User: The target is a uracil-DNA glycosylase from Micrococcaceae: MHSVDECRIVSLFSNTGEASPRGYVWAGDDAAATRLLGLQYQLGLRPEWIMPWNAYPWFTPGEANGKLTPEQLHAGLKPLLTFLKTVPRVSAIVAHGTEANRLAQMLLKTDNPLIWRRGLKVYKARALHGRAFAGSKERQTEWLIEMGRAYADAMARAGLQAGRA

The starting minibinder is: GLEEAFKEFERFVKRALKRSNSDIKSIIYALLKEVKVYYKVYEDFREEIKDSDDEDDLDELNFYKDYIKNMIKGFVRFINSLLKNQ

Co-folded model of the target and the binder:
């Protein structure tokens, strides 16, 4: 399958979140992956449409809750631009959490044809870390609904139809 | 099936690491970890529904399996693209 040619959406995360000192995995835990897989099932998102990326794709021991220094955010910009070059059809970013959104906004401000020619749009969603969903069941449902809307909007932006195939 | 695809991915990762610079190594490790986390979620769900006759449970399990297999394929192609351009 032509996943790099079919990729339309980047799921942008900060770093591993809650203290996975070895992980560059965006979510860092099973709960986050369960939420994302469940959402993808509900929306019929296909894996070839989405590529996950960390705003800071290197190891960050001791970092918690995905916070990044300004230096780390700036360091993440060039790798993200390089990554976007390999996925030329991406036109939407779903930014999970404050730090991912900060990098995405920096990206939108670059004077780079890879960004403005695509009409790249950023859709903010809640971070997927376990603590990011700490709240009542009503709040958790609201956050999942908002995340689903962000992905539905990203799919519409990218010309993708919702469905399970 | 999926277990076979995952074992092939692990072998691919070992070879790719030998050819990669330190920045690309970091990305490869992150992608391998991503697959491992998703595979565990799939395994836990499969065990949770092992006695279920519910068609929705089986549909969801098959979706997760197909998702992870195609995610692996996508990650392999992405890693190869990185290696060609380093």
């Amino acid at each position: 399958m032509h996943s790099v040619d079919e990729c339309r959406i980047v799921s942008l995360f900060s770093n591993t979140g809650e203290a996975s000192p070895r992980g560059y995995v965006w979510a860092g835990d099973d709960a986050a992956a369960t939420r994302l897989l469940g959402l993808q099932y509900q929306l019929g998102l296909r894996p070839e449409w989405i590529m996950p990326w960390n705003a800071y794709p290197w190891f960050t021991p001791g970092e918690a809750n995905g916070k990044l220094t300004p230096e780390q955010l700036h360091a993440g910009l060039k790798p993200l631009l390089t990554f976007l070059k390999t996925v030329p059809r991406v036109s939407a970013i779903v930014a999970h959490g404050t730090e991912a959104n900060r990098l995405a906004q920096m990206l939108l401000k670059t004077d780079n044809p890879l960004i403005w020619r695509r009409g790249l749009k950023v859709y903010k969603a809640r971070a997927l870390h376990g603590r990011a969903f700490a709240g009542s069941k009503e709040r958790q449902t609201e956050w999942l609904i908002e995340m689903g809307r962000a992905y539905a909007d990203a799919m519409a932006r990218a010309g993708l139809q919702a469905g399970r195939a | 099936g999926l277990e076979e695809a995952f074992k092939e991915f692990e072998r691919f990762v070992k070879r790719a690491l030998k050819r990669s610079n330190s920045d690309i190594k970091s990305i490869i490790y992150a992608l391998l970890k991503e697959v491992k986390v998703y595979y565990k979620v799939y395994e836990d769900f499969r065990e949770e529904i092992k006695d279920s006759d519910d068609e929705d449970d089986l549909d969801e399990l098959n979706f997760y399996k197909d998702y992870i297999k195609n995610m692996i394929k996508g990650f392999v192609r992405f890693i190869n693209s990185l290696l060609k351009n380093q």

How does it sit?

Reply: The model cannot place it on the target with confidence. All structures and outcomes here are computed predictions, not laboratory measurements.

User: Binder Ser81, in helix 3, thus has no known contacts. Does S81V make the binder less sticky?

Reply: No, it is predicted to be stickier, and becomes the best design so far. Val81 only grazes target Thr86, too little to explain the gain.

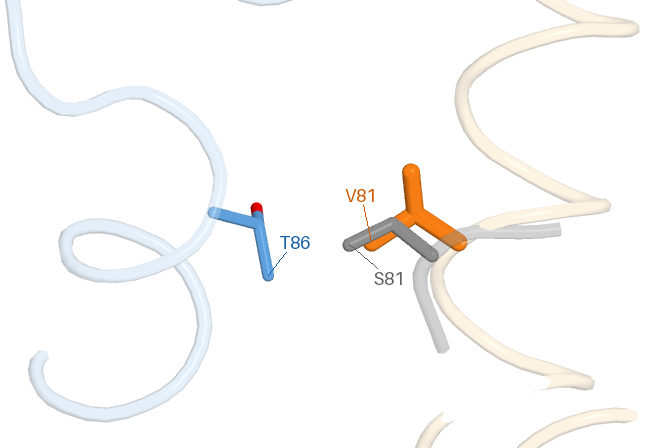
S81V near target Thr86, with the old side chain gray, the new one orange and target residues blue. Only one of the repeated predictions is pictured each time, with dashes for its possible hydrogen bonds; the text goes by what most predictions agree on, which may be fewer bonds.

User: Binder Lys33, in helix 2, brushes target Tyr24 and Val25, and Gly74, in helix 3, brushes target His2. How would affinity compare with K33S and G74I?

Reply: Predicted affinity is higher, and both are kept. Ser33 hydrogen-bonds to the target's Tyr24 backbone and rests against Val25, while Ile74 meets target Glu48. Either closer fit could be responsible.

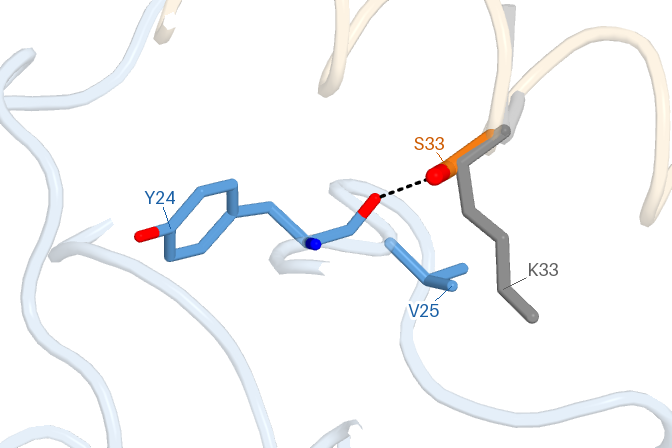
K33S beside target Tyr24 and Val25.

User: Binder Asp23 hydrogen-bonds to target Trp58, and Tyr64 lies against target Leu37 and Tyr41. Would D23F with Y64Q tighten or loosen the grip?

Reply: Loosen it greatly, the model predicts, so both are dropped. The pose shifts, with Phe23 against target Trp58, Lys78 and Pro79, and Gln64 keeping only Leu37. Losing Asp23's hydrogen bond or Tyr64's ring may be the cost.

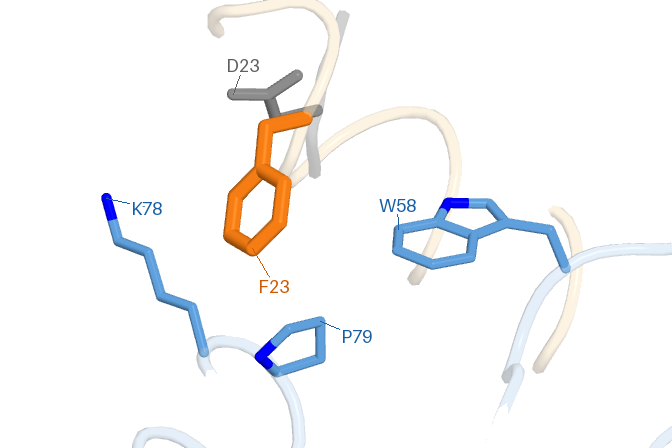
D23F with target Trp58, Lys78 and Pro79, the old binder laid onto the new pose.

User: Binder Glu34 hydrogen-bonds to the target backbone at Trp26 and Ala27, and Phe78 nestles against target Met51, Trp53 and Phe83. Is E34D with F78N predicted to bind more strongly?

Reply: No, far more weakly, and the mutant is discarded. It has no reliable placement. Polar asparagine probably suits that hydrophobic patch poorly, and the shorter aspartate may not reach the backbone.

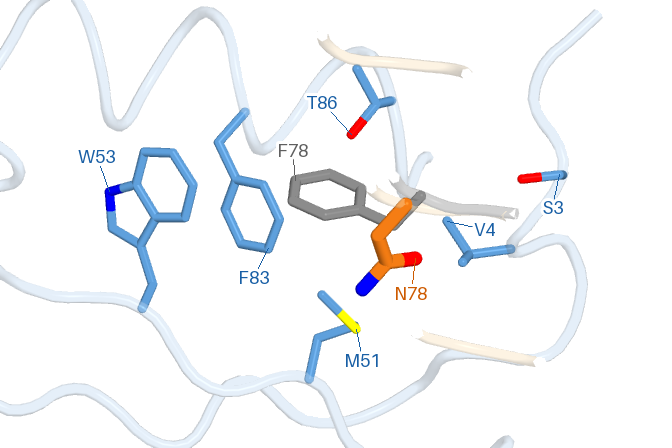
F78N near target Met51, Trp53 and Phe83, the mutant laid onto the earlier pose.

User: Binder Ile27 touches target Trp53. Binder Tyr67 touches target Leu37, Gln40 and Pro47, hydrogen-bonding to Gln40. Is I27W with Y67D an improvement?

Reply: No, a large predicted regression, also discarded. Again the model cannot settle on a pose. Tryptophan may be too bulky, or aspartate's charge unwelcome beside nonpolar residues.

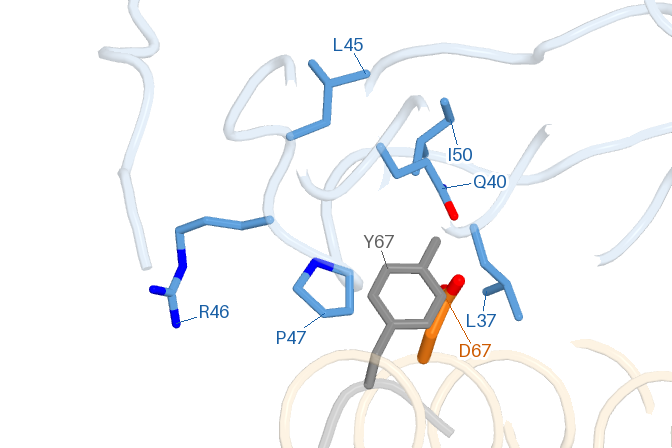
Y67D near target Leu37, Gln40 and Pro47.

User: In binder helix 3, Phe63 leans on target Gln40 and Tyr41, and Asn70 on target Pro47. If I introduce F63M and N70F, does binding go down?

Reply: No, predicted binding rises sharply, giving a new best design so far. Met63 keeps its partners and adds Pro47, while Phe70 spreads across target His2, Ser3, Val4, Cys7, Glu48 and Met51. The pose shifts, bringing binder Ile27 and Tyr29 against target Trp58 and Phe59 respectively. The ring's broad burial is a plausible cause, though Met63 may contribute.

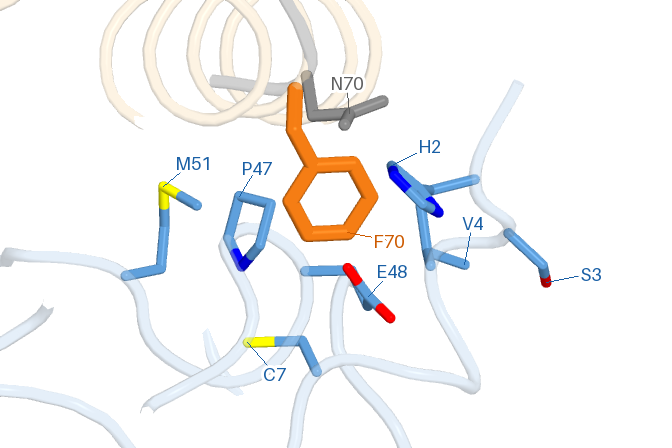
N70F among target His2, Val4, Cys7, Glu48 and Met51, the old binder laid onto the new pose.

User: Binder Val41, in helix 2, touches target Thr34 and Leu37. Does V41F, with F70T replacing that ring, make the binder less sticky?

Reply: Yes, much less sticky in the prediction, so neither stays. Phe41 finds no new partners, and Thr70 retains only target Met51. A new salt bridge from binder Arg77 to target Asp5 does not compensate. Position 70 probably needs bulk, though Phe41 could also crowd its site.

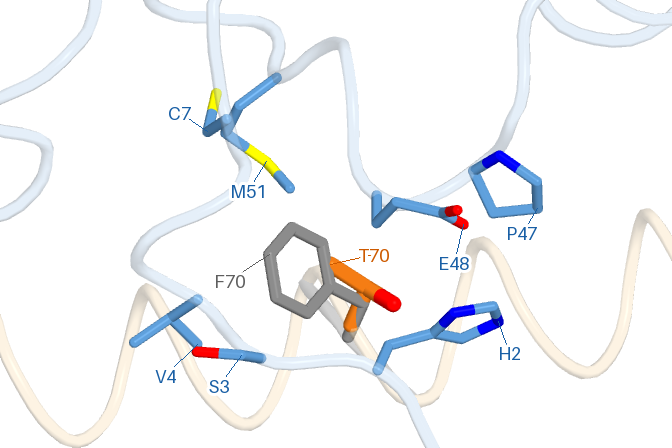
F70T among target His2, Val4, Cys7, Glu48 and Met51.

User: The backbone of binder Asp56 hydrogen-bonds to target Tyr41, and binder Arg77 rests on target Val4. How would affinity compare with D56I and R77I?

Reply: Predicted affinity is far lower, and both are rejected. Ile77 reaches target Met51, Phe83 and Thr86, but Ile56 has no lasting contact, and binder Asp23 loses target Trp58. Those lost polar anchors may outweigh the added packing.

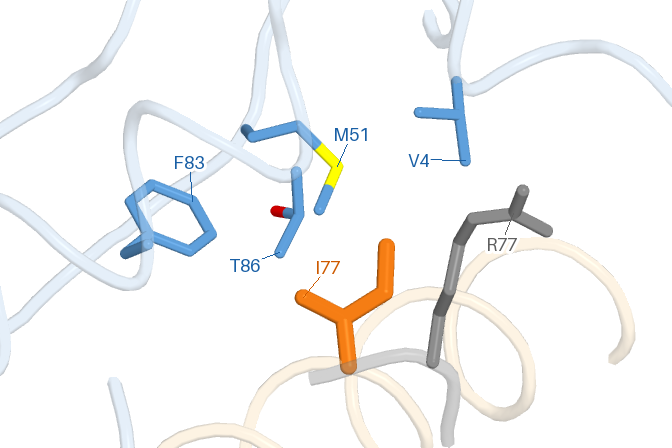
R77I near target Val4, Met51, Phe83 and Thr86.

User: In binder helix 2, Leu31 lies against target Trp53, and Glu34 now just skims target Thr16 and Asn54. Would L31K with E34Q tighten or loosen the grip?

Reply: It is predicted to loosen, so neither is kept. Gln34 gains a hydrogen bond to Asn54 and Lys31 still meets Trp53, but binder Asp23 no longer nestles against target Trp58. Lysine may pay for bringing charge into a hydrophobic spot.

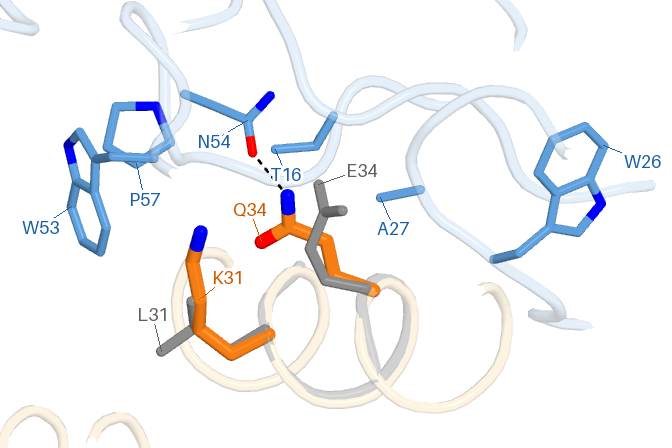
L31K and E34Q near target Thr16, Trp53 and Asn54.

User: Binder Lys36 grazes target Tyr24, and Val37 sits against target Trp26. Is K36M with V37I predicted to bind more strongly?

Reply: No, it appears comparable and is not adopted. Met36 makes no consistent contact, and Ile37 only skims target Asp29, Asp30 and Ala33. Binder Phe75 gains target Trp53 while binder Asp23 loses target Trp58, changes that may cancel.

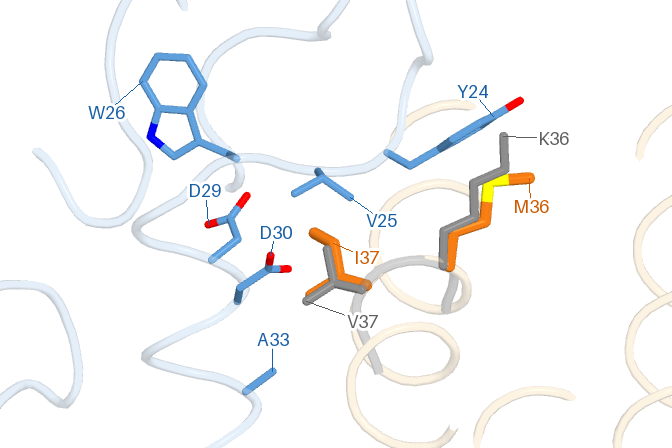
K36M and V37I near target Tyr24, Trp26, Asp29, Asp30 and Ala33.

User: Binder Lys73, in helix 3, hydrogen-bonds to the backbone of target His2. Is K73L an improvement?

Reply: No, predicted binding is neither better nor worse, and Lys73 stays. Leu73 merely brushes His2, suggesting that this bond near the target's chain end is worth little.

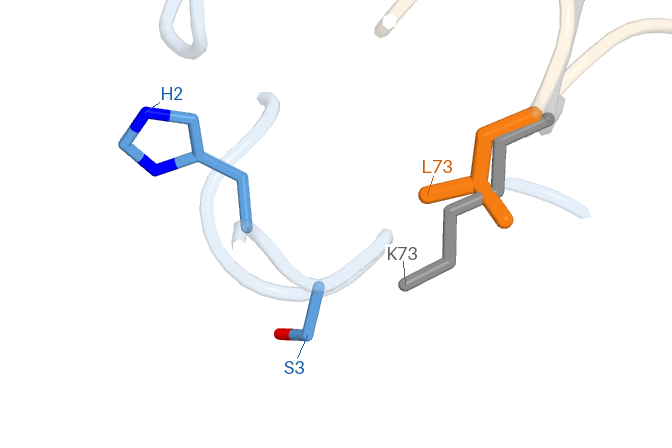
K73L beside target His2 and Ser3.

User: Binder Glu60 leans on target Tyr41, and Tyr67 on target Leu37, Gln40 and Pro47. If I introduce E60R and Y67A, does binding go down?

Reply: No, predicted binding goes up, and this becomes the best design so far. Arg60 stays against Tyr41, and Ala67 keeps only Pro47. Binder Val41, Ile74 and Phe75 gain target Ala33, Val4 and Met51 respectively. Alanine may let the helices settle closer, or arginine may suit the aromatic ring better. Tyr67 is evidently dispensable here, so the earlier Y67D mutant may have suffered from charge or from I27W.

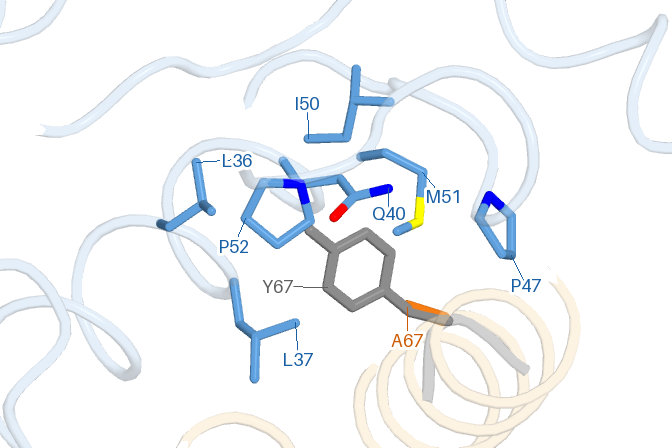
Y67A near target Leu37, Gln40 and Pro47.

User: Binder Asp66 touches target Pro47, while Lys73 touches target Met1 and bonds to the His2 backbone. Do D66S and K73R make the binder less sticky?

Reply: No, it is predicted to be about equally sticky, and neither is retained. Ser66 still meets Pro47, and Arg73 only grazes target Ser3. Lysine's bond again seems expendable.

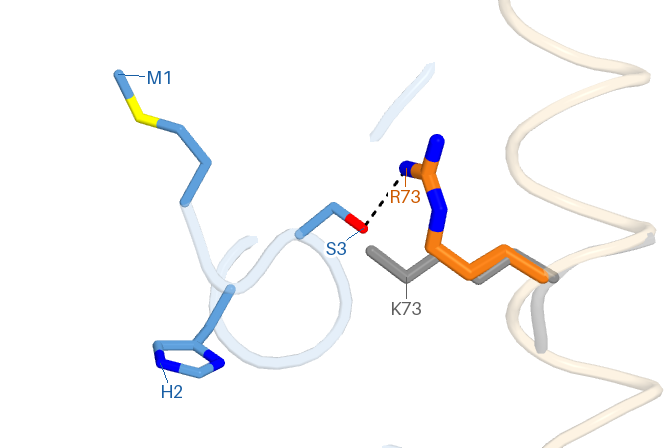
K73R beside target Met1, His2 and Ser3.

User: Binder Ala30, in helix 2, rests on target Trp58 and Phe59. How would affinity compare with A30N?

Reply: Predicted affinity is roughly unchanged, so Ala30 remains. Asn30 adds contact with target Thr16 and Pro57, hydrogen-bonding to the Pro57 backbone. Stripping water from the amide may cost what that bond earns.

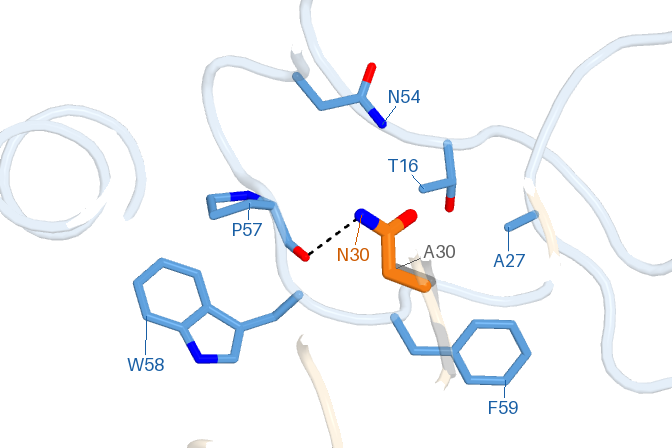
A30N among target Thr16, Pro57, Trp58 and Phe59.

User: Binder Lys36 now has no regular partner, and Asp66 touches target Pro47. Would K36E with D66E tighten or loosen the grip?

Reply: Neither, the model suggests, so they are left out. Glu36 skims target Ser20, Arg22 and Val25, and Glu66 keeps Pro47. Both positions probably lie at the rim, where side chains matter less.

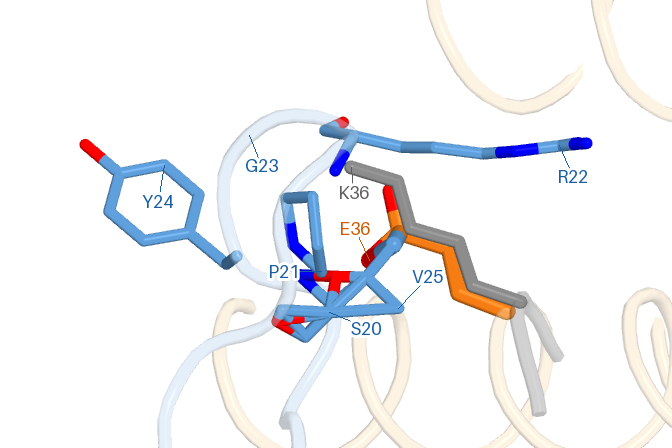
K36E near target Ser20, Arg22 and Val25.

User: Which design is best overall?

Reply: The one carrying K33S, E60R, F63M, Y67A, N70F, G74I and S81V. It is predicted to bind far better than the start, with a confidently modelled interface: GLEEAFKEFERFVKRALKRSNSDIKSIIYALLSEVKVYYKVYEDFREEIKDSDDEDDLDRLNMYKDAIKFMIKIFVRFINVLLKNQ

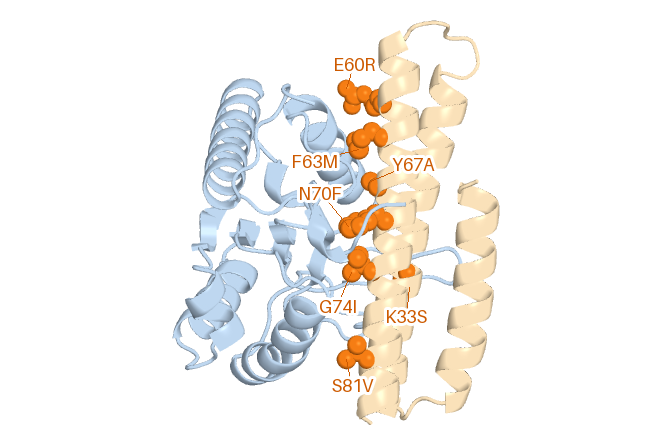
The final complex, target pale blue and binder pale orange, with side chains that differ from the start as orange spheres.

User: What does this target want from a binder?

Reply: The predictions favor broad hydrophobic coverage by helices 2 and 3, although most mutations came in pairs, leaving individual credit uncertain. They favor a large ring at binder position 70, against target His2, Cys7, Glu48 and Met51. Nonpolar binder Leu31, Met71, Ile74, Phe75 and Phe78 cover the patch around target Met51, Trp53 and Phe83.

Around target Leu37, Tyr41 and Pro47, the favored binder has aromatic Tyr38 and Tyr64, compact Val41, flexible Met63, long Arg60 and small Ala67. Hydrogen bonds complete the modelled interface, from binder Asp56 to target Tyr41 and from binder Asp23 and Ser26 to the target's Trp58 and Phe59 loop.

Binder positions 36, 66 and 73 tolerate the replacements tried, and position 30 accepts asparagine. The predictions argue against charge at 31 or 67, small polar residues at 70 or 78, and hydrophobic replacements for Asp23 or Asp56, and they suggest caution with large rings at 27 or 41.